Interviewer: The target is molybdenum cofactor guanylyltransferase from Acidiferrobacter: MDEGGLPVTGVVLAGGAGRRMGGQDKGFVAWSGEPLIHIAVRRLAGLPQVIISANRSLARYRALGYEVVSDDDGDDFAGPLAGLRAAFRHAAHPWVLSVPVDTPCLPSDLVTRLWASRITRGLVVARSPYGPEPLVCLADACLGARLEEYWRAGGRRAQEWFVGADMAWFDLTAAEAANCNEPADLR

The starting design is a 65-residue minibinder: MNLDDPADREFLRRYRYYLRLMEYYSGLVERTYGGPDNPRYYRLFRRYLRKIFDLWQEYARRKRQ

The two are predicted to dock like this:
Amino acid sequence: MDEGGLPVTGVVLAGGAGRRMGGQDKGFVAWSGEPLIHIAVRRLAGLPQVIISANRSLARYRALGYEVVSDDDGDDFAGPLAGLRAAFRHAAHPWVLSVPVDTPCLPSDLVTRLWASRITRGLVVARSPYGPEPLVCLADACLGARLEEYWRAGGRRAQEWFVGADMAWFDLTAAEAANCNEPADLR
Amino acid sequence: MNLDDPADREFLRRYRYYLRLMEYYSGLVERTYGGPDNPRYYRLFRRYLRKIFDLWQEYARRKRQ
Repeated sequence: MDEGGLPVTGVVLAGGAGRRMGGQDKGFVAWSGEPLIHIAVRRLAGLPQVIISANRSLARYRALGYEVVSDDDGDDFAGPLAGLRAAFRHAAHPWVLSVPVDTPCLPSDLVTRLWASRITRGLVVARSPYGPEPLVCLADACLGARLEEYWRAGGRRAQEWFVGADMAWFDLTAAEAANCNEPADLR
Repeated sequence: MNLDDPADREFLRRYRYYLRLMEYYSGLVERTYGGPDNPRYYRLFRRYLRKIFDLWQEYARRKRQ
């Protein structure tokens, strides 16, 4: 399916609380010889806008040729939900599709499959056999208002911000949902 | 949020108004997808969504003082 005409802003969530090991930004850690960020942006290739959400290594991410956004509230690192929030603020298209940088095994046809399942004024959220994968989602951009309200009320949990919205699950296999959280997971 | 505070009441009035407009134009964006009016409705949708973001930022700054 041709993804080039889809009215979707893609975002790679390259920041997160658990990504400080070794002092290196996780987006530039190799997975099978390739930086995680390269894998992530390739999965979103063809979308009319792709944003990298990060609070560190901004110049390195910009050198890849992508718009880079950071948390507008001045928090150094408020977690991946802050990145999603920033993406909604900068989205140029009616839909926002997010992937975290540390899930290198997401299917190559993810964009096509999520788009087919889209919910107007709602969202599709990934899940695996081990539970929700809420940072992998396709959301109507209007939900940015809902996320902002949740955030301003003190909410910070990625699984919680969409409670009450129209939503459906998108099933990933355990292999597709694998993430890179520890040094043993690298390469 | 203190409803005895006039600034908080004004915040809620503006928030509800912008939210209603944002949702209205979001519906128009959906119904006109692929049509000649869609870009105009999308720009209006984005305008009111941005006003919501700015309003919350203003509110948060006021409450931190």

Where do they meet?

Designer: Every structure and outcome here is computed, not measured. The binder's two helices cover a largely nonpolar target patch around P94, A141, C142 and A145, bordered by the target's charged R89, R121, D140, E148, E149 and R152.

Interviewer: What happens with Y33->D and D54->E?

Designer: Predicted affinity is lower, and no reliable pose emerges. The binder's loop residue Y33 rests against target P7, while D54, in helix 2, has no steady partner. Losing the ring against proline is a plausible cause.

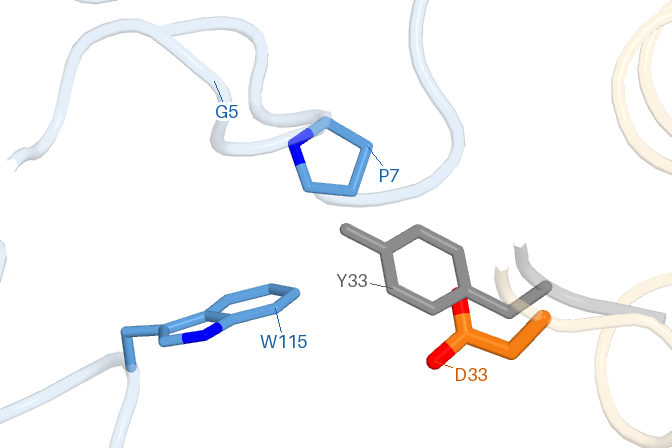
Y33->D laid onto the earlier pose near target G5, P7 and W115, with the old side chain gray, the new orange and target residues blue. The close-ups each come from a single predicted structure, whose polar contacts are dashed; only those that persist from model to model count as bonds in the text.

Interviewer: And L19->F with Y42->W?

Designer: The calculation disfavors it. Binder L19, in helix 1, only grazes target A145, but Y42, in helix 2, hydrogen-bonds to the backbone of target A92 and H93. Tryptophan is larger and lacks that hydroxyl, which may explain the uncertain placement.

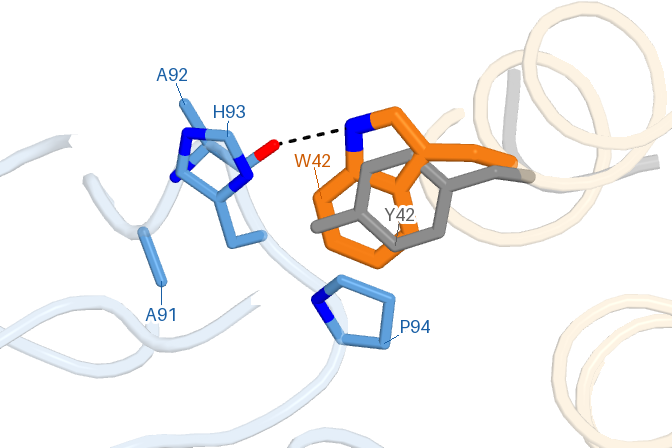
Y42->W beside target A91, A92, H93 and P94.

Interviewer: What about Y33->Q and Y42->K?

Designer: This is a poorer predicted binder, without a dependable pose. Flexible polar chains probably cannot replace the rings lying against target P7 and P94.

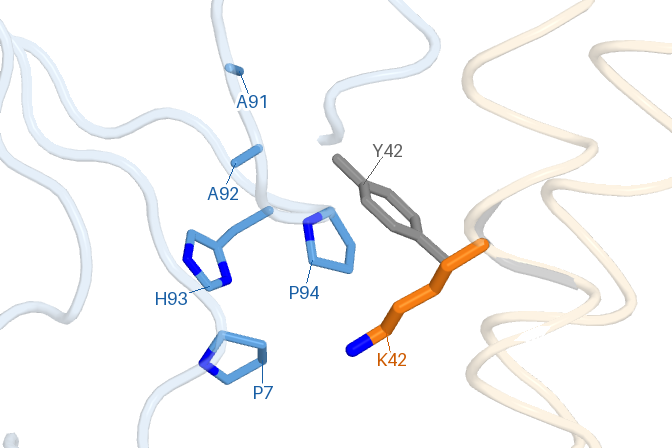
Y42->K laid onto the earlier pose near target P7, A92, H93 and P94.

Interviewer: How do F45->L and W56->E fare in helix 2?

Designer: Predicted affinity falls. Binder F45 covers target A141 and C142, and W56 lies along target E148, E149 and R152. The mutant's placement is unresolved, but leucine offers less surface, and glutamate could repel those acids.

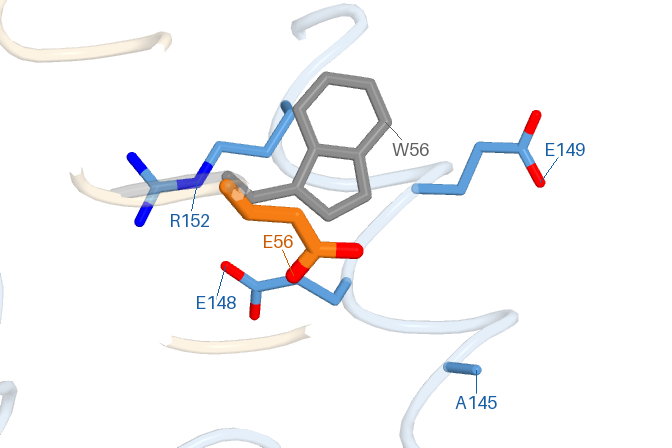
W56->E laid onto the earlier pose near target E148, E149 and R152.

Interviewer: Take G27->D, F53->Y and Q57->D together.

Designer: Predicted affinity is much higher, and this replaces the start as the working design. Binder positions 27 and 57 previously made only glancing contact. Now D27, in helix 1, forms a salt bridge with target R121, and D57, in helix 2, with target R89 and R152, despite the target's nearby E148. Binder Y53 keeps most of phenylalanine's packing. Charge pairing probably helps, though no replacement is isolated.

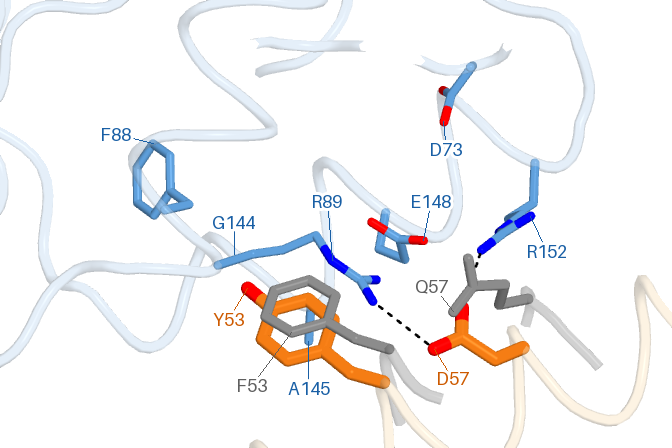
F53->Y and Q57->D among target F88, R89, E148 and R152.

Interviewer: What do M22->W and S26->W do in helix 1?

Designer: They are strongly disfavored by the calculation. Binder M22 sits against target C142, which S26 brushes. The mutant adopts another pose, with both tryptophans near target Y130, suggesting the original site cannot accommodate their combined bulk.

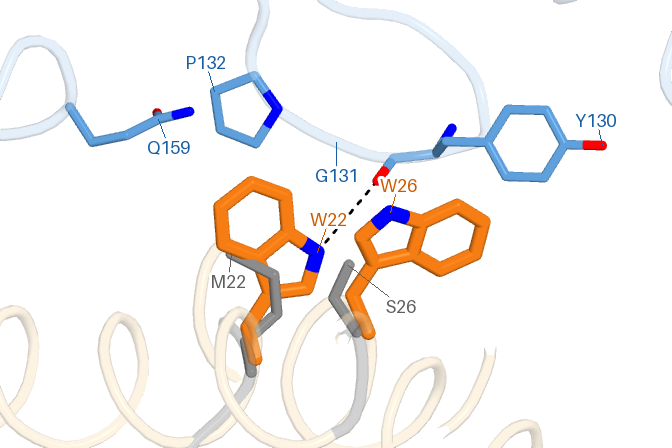
M22->W and S26->W near target Y130, P132 and Q159, with the old binder laid onto the new pose.

Interviewer: And Y15->H, R46->W and Y53->L?

Designer: That gives a much poorer predicted binder with no trustworthy pose. Binder Y15, in helix 1, hydrogen-bonds to target E149, R46 skims target A91 and A92 from helix 2, and Y53 lies against target R89, G144 and E148. Shorter side chains at 15 and 53 may fall short, or tryptophan may crowd the target loop.

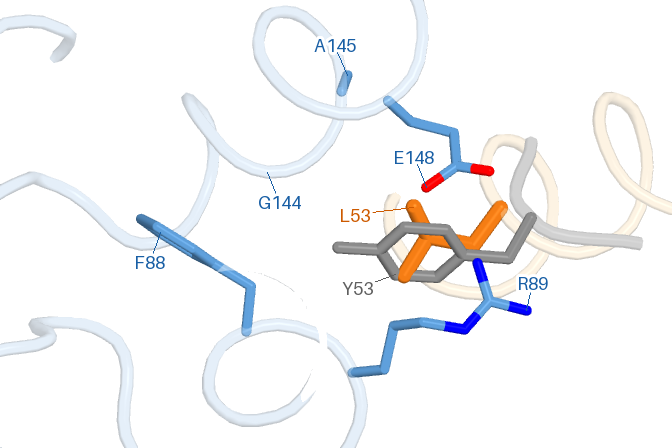
Y53->L beside target F88, R89, G144 and E148.

Interviewer: How about I52->T with Y53->F?

Designer: Predicted affinity is lower. Binder F53 touches the same residues as tyrosine, while neighboring T52 loses most of isoleucine's contact with target A145. A smaller, polar side chain probably suits that alanine less, although the missing tyrosine hydroxyl could also matter.

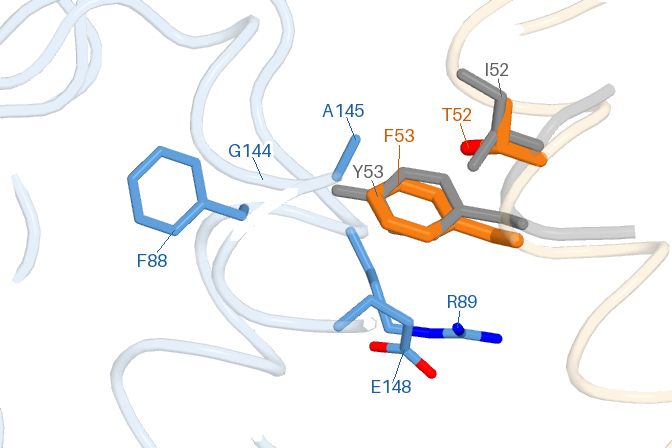
Y53->F and I52->T near target R89, G144, A145 and E148.

Interviewer: What comes of Y33->F and Y53->W?

Designer: Predicted affinity is essentially unchanged, so the working design stays. The pose shifts: binder F33 meets target G4 and G5 instead of P7 and W115, and W53 gains target F88 but leaves G144. Elsewhere, new helix 1 packing may offset losses such as binder Y42's hydrogen bond to target A92.

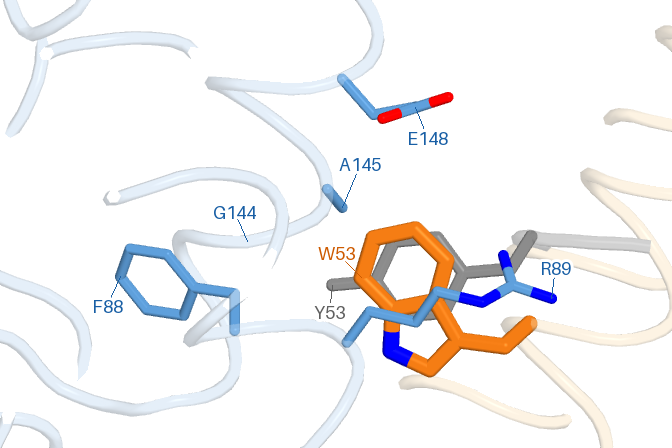
Y53->W beside target F88, R89, G144 and E148.

Interviewer: And S26->N with D27->I?

Designer: The calculation favors this mutant, which becomes the working design. Where serine hardly reached, binder N26 hydrogen-bonds to target D140 and touches C142. Binder I27 trades the salt bridge with target R121 for packing, and binder E23 loses its packing against that arginine. Asparagine's longer polar reach plausibly outweighs the losses.

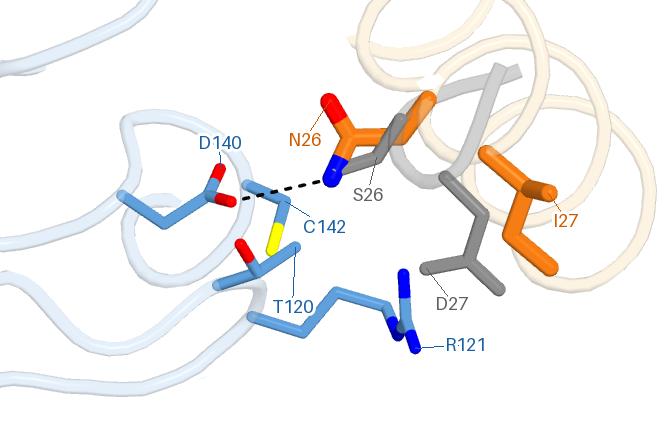
S26->N and D27->I near target R121, D140 and C142.

Interviewer: Consider Y15->E, Y42->F and R46->G.

Designer: Predicted affinity drops sharply, and the placement is uncertain. In the working design, binder Y42 and R46 both hydrogen-bond to the backbone of the target's A91 to H93 loop. Phenylalanine and glycine lack side-chain donors, and binder E15 would put an acid where tyrosine bonds to target E149. Any of these could contribute.

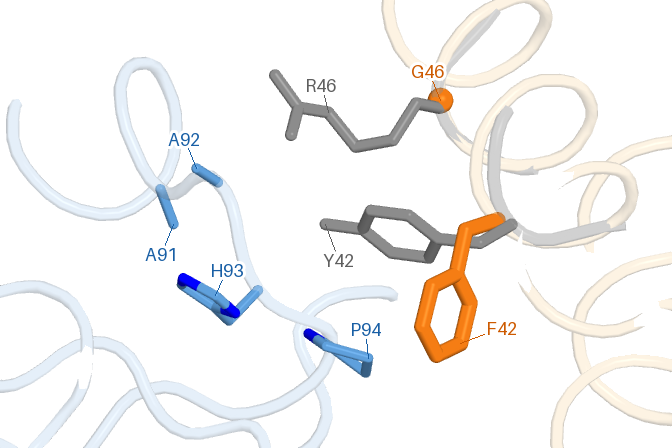
Y42->F and R46->G laid onto the earlier pose near target A91, A92, H93 and P94.

Interviewer: What about Y15->F and F45->L?

Designer: It is a far poorer predicted binder. The pose changes, with binder F15 on target V163 and L45 on target Y130. Removing the hydroxyl that meets target E149 and the ring covering target A141 and C142 may undermine the original arrangement.

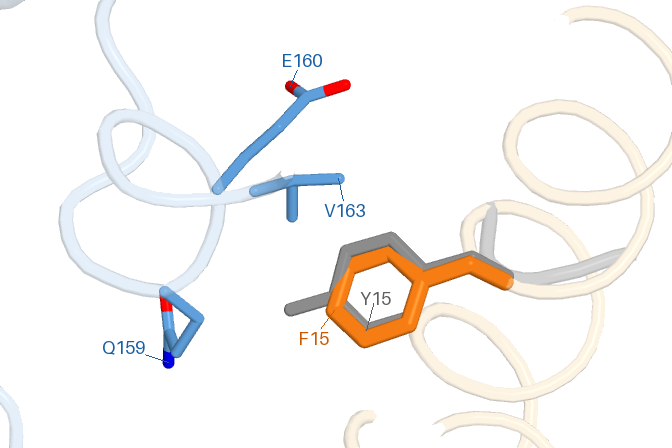
Y15->F near target Q159, E160 and V163, with the old binder laid onto the new pose.

Interviewer: And M22->Y with R50->H?

Designer: The calculation strongly disfavors the pair and finds no convincing pose. Rigid tyrosine may fit against target C142 less well than flexible methionine. Binder R50, in helix 2, hydrogen-bonds to the backbone of target R89 despite their like charges, and histidine may not reach.

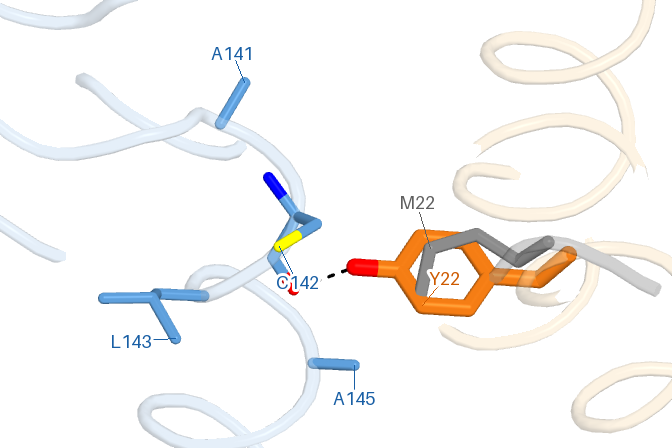
M22->Y beside target A141, C142, L143 and A145.

Interviewer: How do Y33->Q and Y42->K behave in this working design?

Designer: Predicted affinity is much lower. The pose shifts, and neither new side chain keeps a steady partner. The tyrosines' contacts with target P7 and A92 to P94 disappear, which probably accounts for the decline.

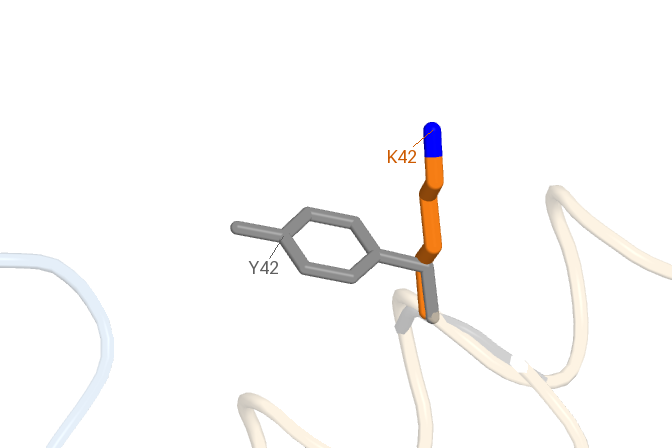
Y42->K with the old binder laid onto the new pose and no target residue close enough to draw.

Interviewer: What follows from I27->D and E30->M?

Designer: This is a better predicted binder and becomes the working design. Binder E30 gives up a hydrogen bond to target T120 and a salt bridge with R121, but D27 takes over that arginine, while M30 lies against target W95 and T120. Binder E23 and V29 also gain packing against target R121 and P94, respectively. The pair seems to add nonpolar contact while preserving charge pairing.

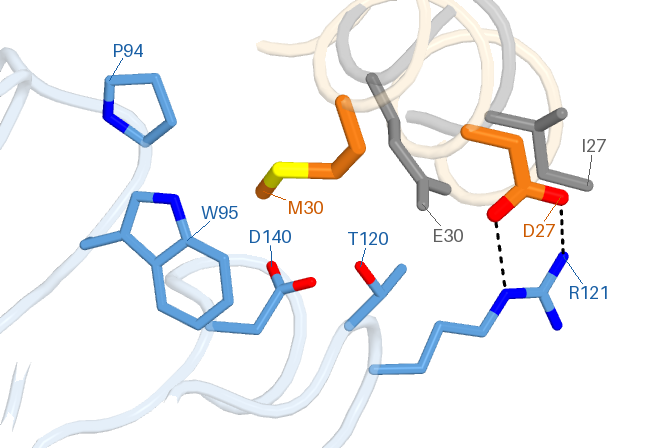
E30->M and I27->D near target P94, W95, T120 and R121.

Interviewer: And M30->D with R46->D?

Designer: Predicted affinity is far lower. In a different pose, binder D30 pairs with target R42 and R43, and D46 has no stable contact. Those salt bridges apparently cannot make up for methionine's packing on target W95 and arginine's hydrogen bond to the backbone of target A91.

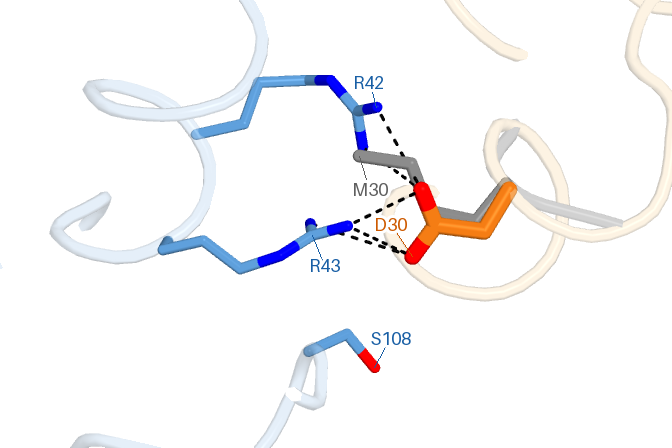
M30->D near target R42, R43 and S108, with the old binder laid onto the new pose.

Interviewer: Which design ranks highest overall?

Designer: The one carrying S26->N, G27->D, E30->M, F53->Y and Q57->D. It has a confidently modelled interface and much higher predicted affinity than the start: MNLDDPADREFLRRYRYYLRLMEYYNDLVMRTYGGPDNPRYYRLFRRYLRKIYDLWDEYARRKRQ

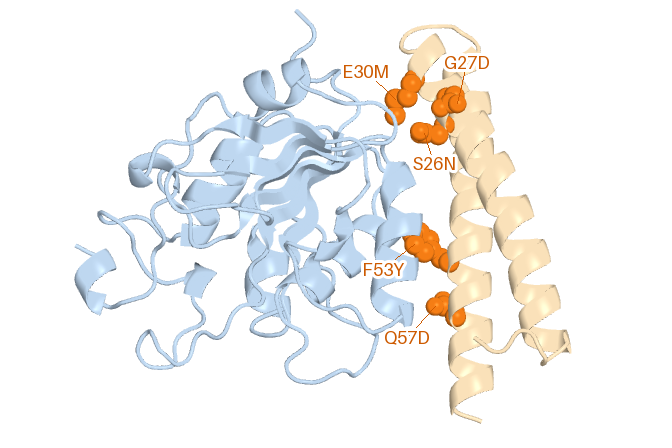
The whole final complex, with the target pale blue, the binder pale orange and side chains that differ from the start as orange spheres.

Interviewer: What does this target want from a binder?

Designer: The predictions favor a nonpolar center, with binder M22, F45, L49 and I52 covering target A141, C142 and A145, and V29 and M30 extending onto target P94 and W95. Around it they favor aromatic rings at binder positions 33, 53 and 56, and hydrogen bonds from binder Y15 to target E149, N26 to target D140, and Y42 and R46 to the target's loop backbone. Acids at binder positions 23, 27 and 57 complement target R121, R89 and R152.

Because the replacements come in groups, individual preferences remain inferences. Still, the predictions argue against bulky rings at binder positions 22 and 26, smaller side chains at 45 and 52, replacing the tyrosines at 15 and 42, and acids at 15 or 56, where they would face the target's glutamates.